Side-chain edits in a minibinder designed against a bacterial D-alanyl carrier protein

The target was the bacterial D-alanine--poly(phosphoribitol) ligase subunit 2.

Target sequence: MTQLDRTYSQISEFVSRAFPLAKQREIGPDDSLFDNGIIDSMGTLEVIQFLEDEFGIEVSDEEMVDDHFESINRIARLVNSKLPDGLRDGQ

Starting binder sequence: SLGEELIELVKEMTDDEELIEAWEEVVEEIEEEEEIAEEILKSTIENAKKALEELPEDENEEALKWRRRLLKIMKYMAKKEKEKKKEKKKNQ

In silico complex, binder last:
Amino acid sequence: MTQLDRTYSQISEFVSRAFPLAKQREIGPDDSLFDNGIIDSMGTLEVIQFLEDEFGIEVSDEEMVDDHFESINRIARLVNSKLPDGLRDGQ
Amino acid sequence: SLGEELIELVKEMTDDEELIEAWEEVVEEIEEEEEIAEEILKSTIENAKKALEELPEDENEEALKWRRRLLKIMKYMAKKEKEKKKEKKKNQ
């Protein structure tokens, strides 16, 4: 199981817990969170807060207003790109 | 107007004049698309009102940071919704 898979799983679990509609609609890894009505602006902020707290990363203003938050996979790739090599191995 | 109402809500959330001006520009761009402006502005206003109810009333630095982050995300989403609806109009 890759670090990206672990990162994805952690984010997916949070999204399902914080936004129950995501579980109800069985949102997949590449499904748009915005087009499916899963998250809005406050929801995006809540996701950012979770990412910074859980993974110890900082999301920049430019990254917040990019397509990084379009899907769970995109969020996972953003997080993975910011993790140190040791943490990227699932630590 | 809906544009004016939205700008007043933005001013309740931040004193950052550059961000307020950026919002004024976005509102003007949305209003140029007359057929879709009302829907986008109403949705954005609803989100801004919800944010004011949920955000801390404190004006410490951390609360102001998160308000500014939220406003940047909201502005981005309003522009994206405008572009998406404008493309659907062109395909009709």

All structures and effects on binding described here were computed, and none was tested experimentally.

The first mutant combined Lys75→Met, Met77→Phe and Lys85→Glu in the binder's fourth helix. Neither lysine had a steady partner, whereas Met77 lay against the target's Phe34, Asp40 and Ser41. Predicted binding fell sharply, and the starting sequence remained the working design. No reliable bound arrangement emerged, so the loss could not be traced to any one edit.

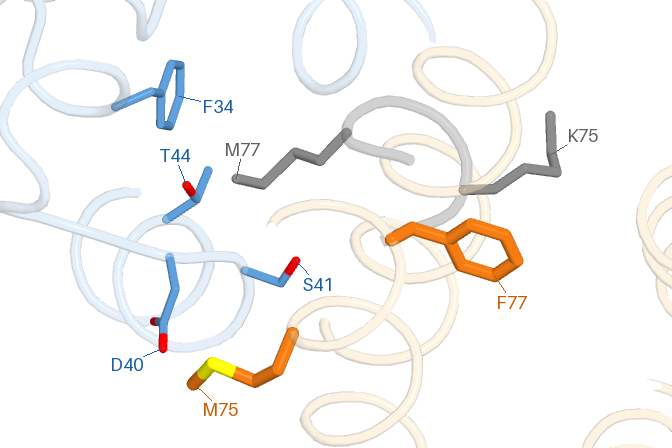
Lys75→Met and Met77→Phe overlaid on the earlier pose near target Phe34, Asp40 and Ser41, with old side chains gray, new ones orange and target residues blue. Only one of the repeated predictions is pictured each time, with dashes for its possible hydrogen bonds; the description keeps to bonds found in a majority of the models.

The second mutant carried Arg69→Ile, Lys72→Met and Ile73→Met in the same helix. Arg69 had formed a salt bridge with the target's Glu52, hydrogen-bonded to its Val59 backbone and rested on its Met64. Lys72 had paired with target Asp61, and Ile73 had nestled among target Ser41, Thr44, Leu45 and Met64. The computed verdict was much weaker binding. The complex was poorly defined, plausibly because uncharged side chains could not sustain the salt bridges.

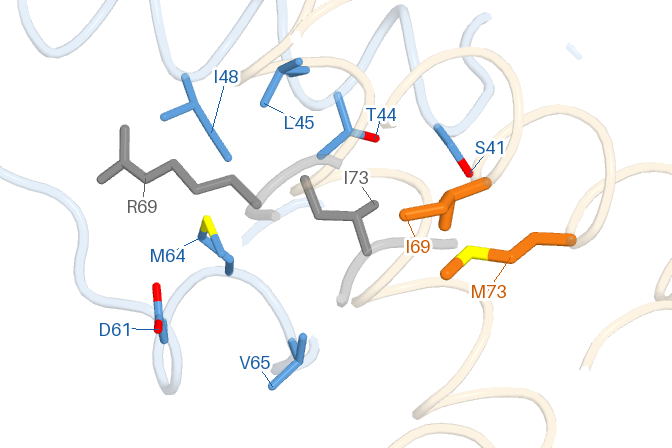
Arg69→Ile and Ile73→Met overlaid on the earlier pose, with target Thr44, Leu45, Asp61 and Met64.

The third mutant joined Glu61→Tyr and Glu62→Gln, at binder positions without lasting contacts, to Met77→Phe beside the target's Phe34. With these edits, binding was expected to be far poorer. The binder found no dependable placement, leaving it unclear whether the ring or the loss of the glutamates mattered.

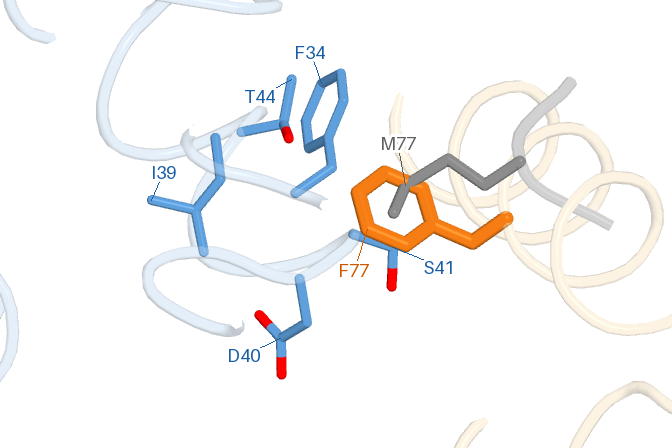
Met77→Phe with target Phe34, Asp40 and Ser41.

Arg69→Leu, Leu70→Ser and Lys72→Trp came next. Between the charge pairs made by Arg69 and Lys72, Leu70 had covered the target's Ser41, Met42 and Leu45. The set appeared highly detrimental to modeled binding. The pose was uncertain, but the edits had removed both positive charges and shrunk a hydrophobic side chain, and either change might have been costly.

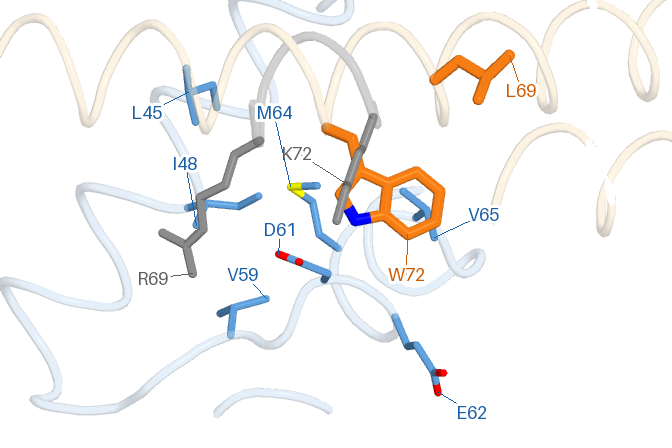
Lys72→Trp and Arg69→Leu with target Val59, Asp61 and Met64.

The fifth mutant comprised Glu54→Ser, Arg69→Met, Ile73→Val and Lys80→Ile. Glu54, in the third helix, had only grazed the target's Met42. Arg69 and Ile73 had flanked its Met64, and Lys80 had bridged to its Asp67 and Glu70. Predicted binding dropped steeply. No trustworthy complex was obtained; methionine retained much of arginine's reach but none of its charge, and position 80 also lost its means of pairing with acids.

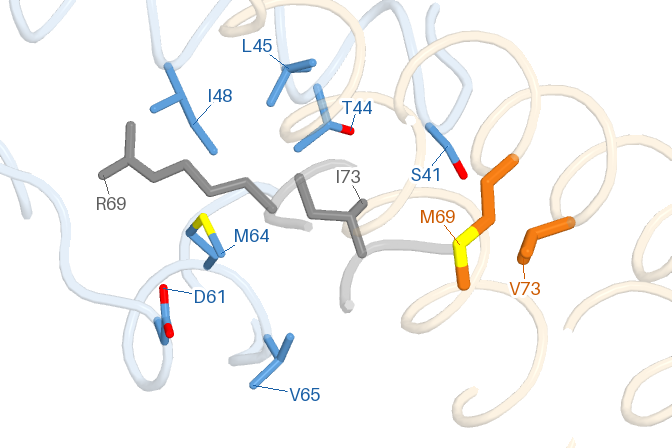
Arg69→Met and Ile73→Val overlaid on the earlier pose, with target Thr44, Leu45 and Met64.

The sixth mutant introduced Asn47→Asp, Glu54→Trp, Ile73→Leu and Tyr76→Val. Asn47 had no regular partner and Glu54 only a marginal one. Ile73 had sat centrally, while Tyr76 had lain over the target's Val65 and Asp66 and hydrogen-bonded to its Asp67. Binding was computed to be much worse. Without a settled pose the cause was conjectural, although an added carboxylate near an acidic surface and a shortened residue 76 were both candidates.

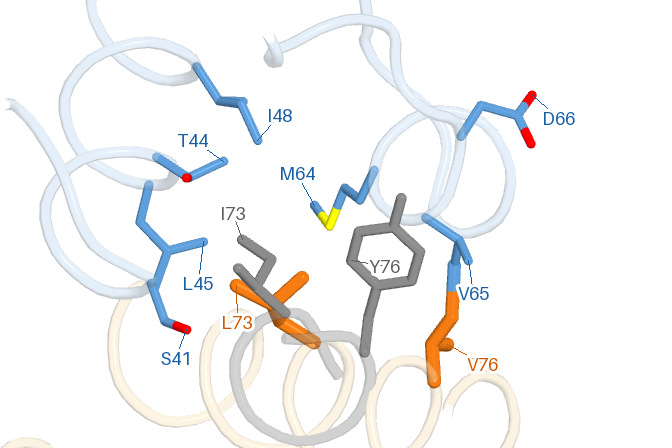
Ile73→Leu and Tyr76→Val with target Leu45, Met64, Val65 and Asp66.

In the seventh mutant, Ala51→Ile enlarged a third-helix residue lacking steady contacts, Leu70→Phe altered the cover over target Ser41, Met42 and Leu45, and Tyr76→His changed the ring over target Val65 and Asp66. The expected result was far poorer binding. Ile51 and Asn47 reached the target's Met42, but Phe70 left it, and His76 retained only Val65. The salt bridges from binder Lys50 to target Asp40 and from binder Lys72 to target Asp61 disappeared, suggesting that the new packing came at the expense of charge pairing.

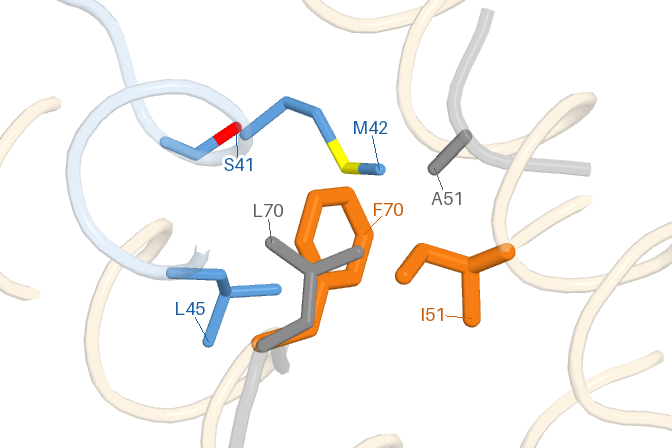
Leu70→Phe and Ala51→Ile with target Ser41, Met42 and Leu45.

The eighth mutant contained Lys50→Arg, Ile73→Thr, Tyr76→Gln and Lys84→Arg. The lysines had paired with the target's Asp40 and Asp35, respectively, while Ile73 and Tyr76 had packed around its Met64 and Val65. The combination appeared very damaging to predicted binding. Its placement was unresolved, but since both charges were conserved, the more polar residues at 73 and 76 seemed the likelier cause.

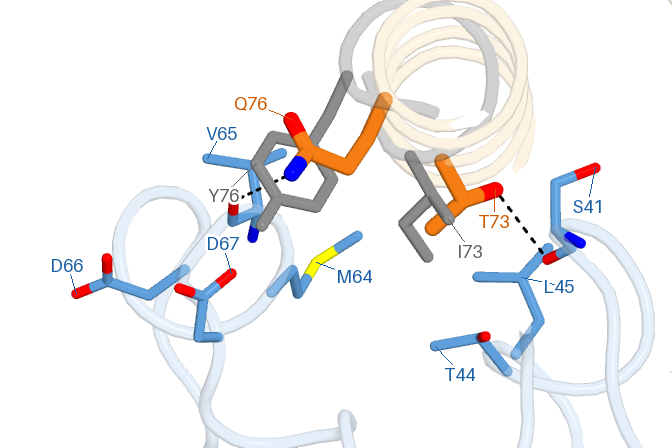
Ile73→Thr and Tyr76→Gln with target Thr44, Leu45, Val65 and Asp67.

Arg69→Val, Met74→Ile, Tyr76→Glu and Lys84→Glu followed. Met74 had merely brushed the target's Ser41, whereas Arg69, Tyr76 and Lys84 had engaged its Glu52, Asp67 and Asp35, respectively. Modeled binding declined severely. No credible pose remained, as might be expected when positive charges are removed and negative ones placed opposite aspartates.

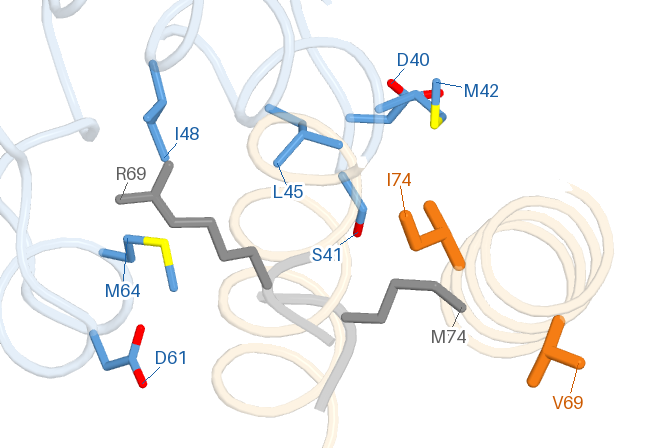
Arg69→Val and Met74→Ile overlaid on the earlier pose, with target Ser41, Leu45 and Met64.

The tenth mutant brought together Glu54→Met, at the edge of target Met42, Arg69→Ile, opposite target Glu52 and Val59, and Lys80→Arg, opposite target Asp67 and Glu70. The prediction was again for much weaker binding. The complex was ill-defined, but every replacement of Arg69 had now accompanied a large loss, which pointed to its polar bonds without isolating them.

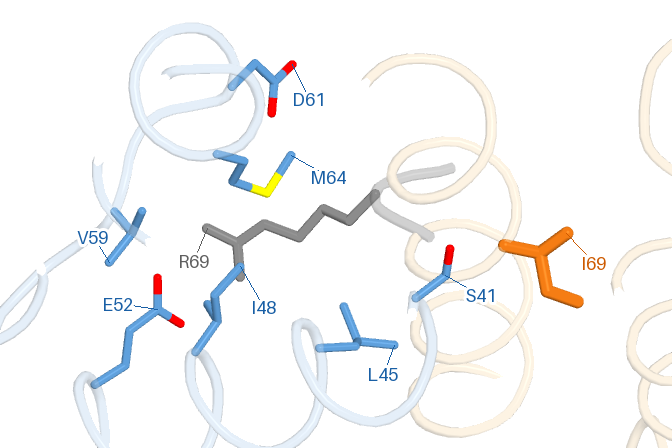
Arg69→Ile overlaid on the earlier pose, with target Glu52, Val59 and Met64.

The eleventh mutant combined Lys50→Phe, Ile73→Val, Tyr76→Ile and Lys80→Arg. The lysines had formed salt bridges, Lys50 with the target's Asp40, and the other two residues had covered its Leu45, Met64 and Val65. Binding was likely to be far poorer according to the prediction, and the working design was still the starting sequence. No firm arrangement was found; a lost charge pair and smaller packing residues could each have contributed.

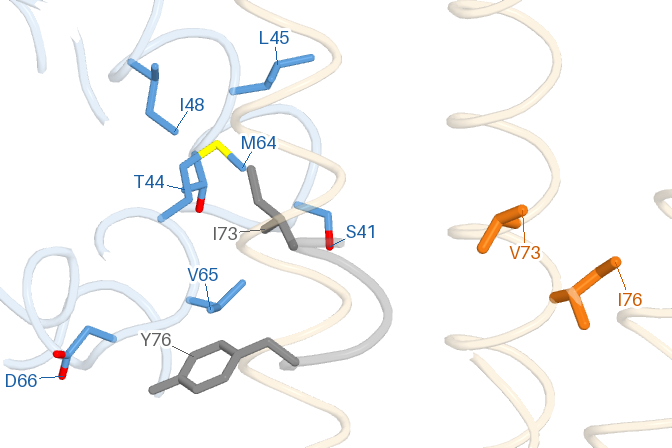
Ile73→Val and Tyr76→Ile overlaid on the earlier pose, with target Leu45, Met64 and Val65.

The twelfth mutant carried Arg68→Lys, Leu70→Phe and Lys82→Leu. Arg68 had scarcely reached the target's Asp61, Lys82 had no stable partner, and Leu70 had rested on target Ser41, Met42 and Leu45. These edits appeared beneficial to predicted binding, and the mutant became the working design. Phe70 lay on Ser41 and Met42, binder Glu54 settled against Met42, and neither Lys68 nor Leu82 held a contact. Better enclosure of the target's methionine may have helped, although the seventh mutant showed that Phe70 did not guarantee a gain.

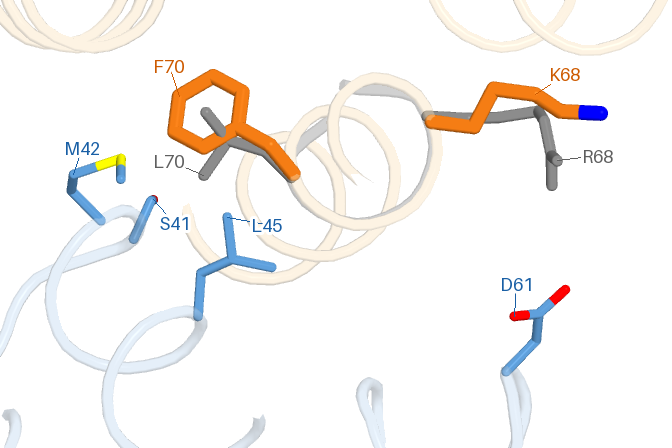
Leu70→Phe and Arg68→Lys with target Ser41, Met42, Leu45 and Asp61.

On this background, Leu55→Phe, Phe70→Trp and Met77→Arg were made. Leu55, in a loop, had shared the target's Met42 with Phe70, and Met77 had touched target Phe34, Asp40 and Ser41. Computed binding went down, and the edits were discarded. Both new rings extended to the target's Leu45, and Arg77 paired with its Glu70 while keeping Phe34. However, Arg77 left Asp40 and Ser41, and binder Lys50 lost its bridge to Asp40, which perhaps outweighed those additions.

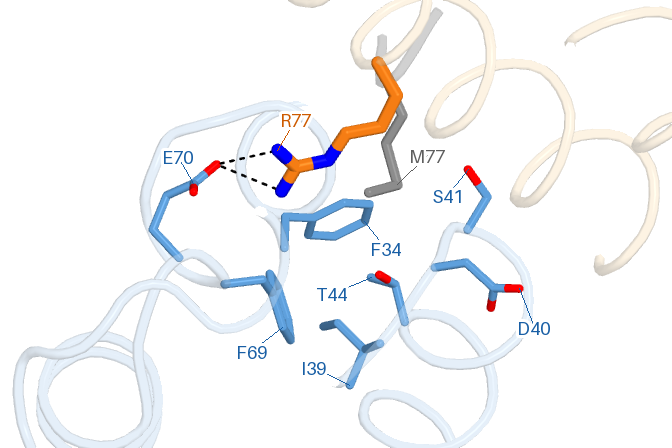
Met77→Arg with target Phe34, Asp40, Ser41 and Glu70.

The fourteenth mutant comprised Trp66→Leu, Lys68→Ile and Met77→Phe. Trp66 had spanned the target's Leu45, Ile48 and Gln49, Lys68 had been free, and Met77 had adjoined target Phe34. Predicted binding held roughly steady, and the working design was retained. Leu66 no longer reached Ile48, Ile68 stayed free, and binder Lys80 lost its bridge to target Glu70. Phe77 reproduced the methionine's contacts, so the ring seemed tolerable here despite its presence in the first and third mutants.

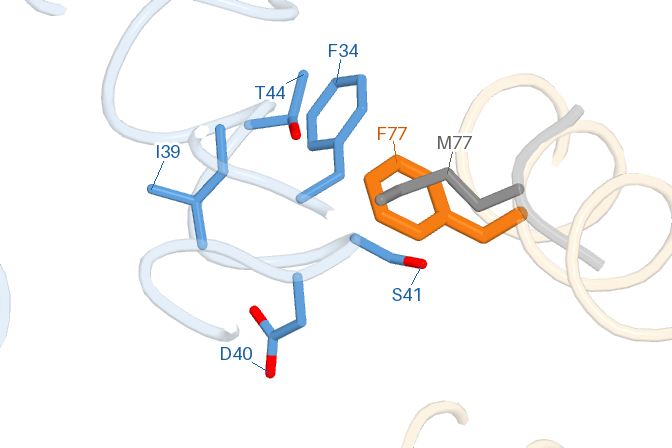
Met77→Phe with target Phe34, Asp40, Ser41 and Thr44.

The fifteenth mutant introduced Asn47→Gln, Glu54→Leu, Met77→His and Glu81→Leu. Asn47 had only skimmed the target's Asp40 and Ser41, and Glu54 had touched its Met42 while lying near the like charge of its Glu46. Met77 had packed against target Phe34, Asp40 and Ser41, and Glu81 had no consistent partner. Binding was expected to be better, and this became the working design. The longer Gln47 hydrogen-bonded to Asp40 and the Ser41 backbone, and Leu54 kept Met42 without the repulsive charge. His77 stayed on Phe34 and hydrogen-bonded to Ser41, while Leu81 grazed Phe34. The added hydrogen bonds and reduced negative charge probably helped, but their contributions could not be separated.

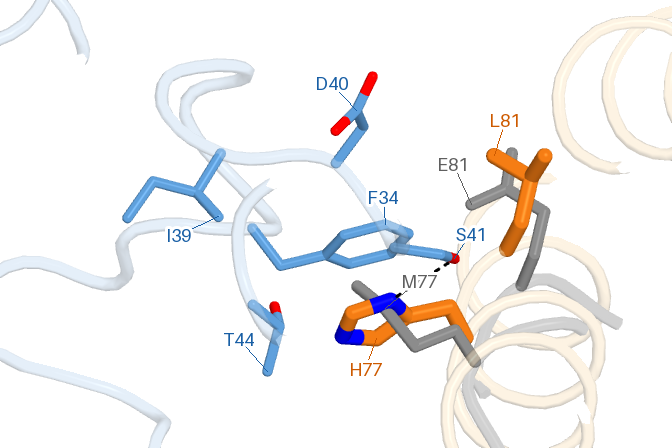
Met77→His and Glu81→Leu with target Phe34, Asp40 and Ser41.

Gln47→Met, Phe70→Pro, Tyr76→Asp and Lys84→His were then applied. In the working design, Gln47 had bonded to target Asp40 and Ser41, Phe70 had covered Ser41 and Met42, Tyr76 had rested on Val65, and Lys84 had hydrogen-bonded to the Asp35 backbone. The set appeared strongly detrimental to modeled binding and was not kept. No convincing pose emerged. Methionine could not replace the amide's hydrogen bonds, proline may have distorted the helix, and aspartate would have faced an acidic loop.

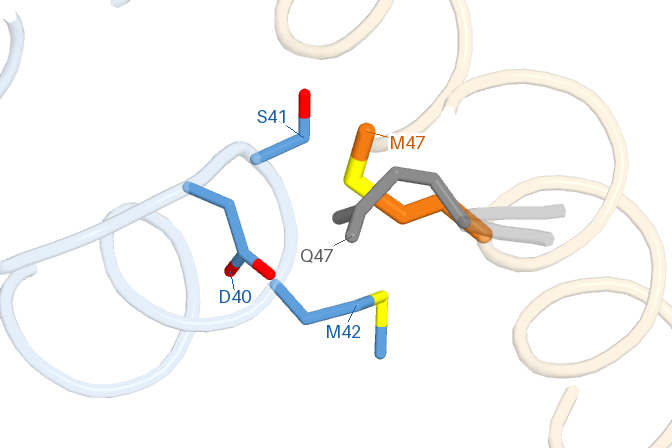
Gln47→Met with target Asp40, Ser41 and Met42.

The seventeenth mutant combined Glu59→Leu, at a binder loop position without steady contacts, with Arg69→Lys, Ile73→Thr and His77→Phe. Arg69 had held the target's Glu52 and Val59 backbone, Ile73 its Ser41, Thr44, Leu45 and Met64, and His77 its Phe34 and Ser41. Predicted binding fell greatly, and the working design stood. Lys69 remained on Met64 but switched to target Asp61, suggesting that charge alone could not substitute for arginine's reach and bonding geometry. Thr73 lost Leu45 and Met64, and Phe77 packed without a hydrogen bond. Binder Gln47 also lost its bond to the Ser41 backbone, and Lys50 its bridge to Asp40.

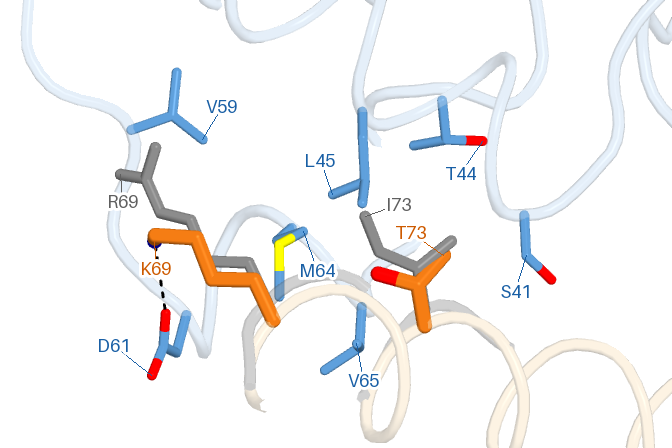
Arg69→Lys and Ile73→Thr with target Leu45, Val59, Asp61 and Met64.

The best design was therefore the fifteenth mutant, carrying Asn47→Gln, Glu54→Leu, Arg68→Lys, Leu70→Phe, Met77→His, Glu81→Leu and Lys82→Leu. It was predicted to bind far better than the start, through a confidently modeled interface.

Final binder sequence: SLGEELIELVKEMTDDEELIEAWEEVVEEIEEEEEIAEEILKSTIEQAKKALELLPEDENEEALKWRKRFLKIMKYHAKKLLEKKKEKKKNQ

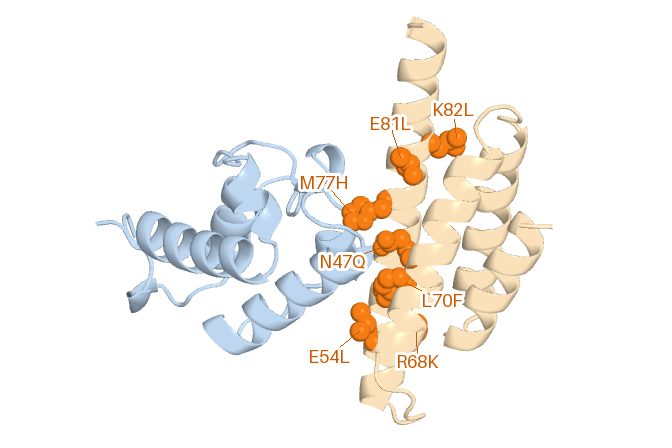
The whole final complex, with the target pale blue, the binder pale orange and side chains differing from the start as orange spheres.

For this target, the predictions favored a hydrophobic center bordered by hydrogen-bonding and positively charged side chains. Binder Ile73 lay on the target's Leu45 and Met64, Tyr76 on its Val65, and Trp66 on its Leu45, Ile48 and Gln49, although leucine at 66 was tolerated in one combination. Binder Ala51, Leu54, Leu55 and Phe70 surrounded the target's Met42, while Gln47 and His77 offered hydrogen bonds around its Asp40 and Ser41. Binder Arg69, Lys50, Lys72 and Lys80 paired with target Glu52, Asp40, Asp61 and Glu70, respectively.

The predictions disfavored every mutant that replaced Arg69, Ile73 or Tyr76, even conservatively, and argued against breaking the Lys50 salt bridge, placing acids opposite the target's carboxylates or putting proline in the contact helix. Because edits always came in groups, these preferences were better supported for combinations than for any single side chain.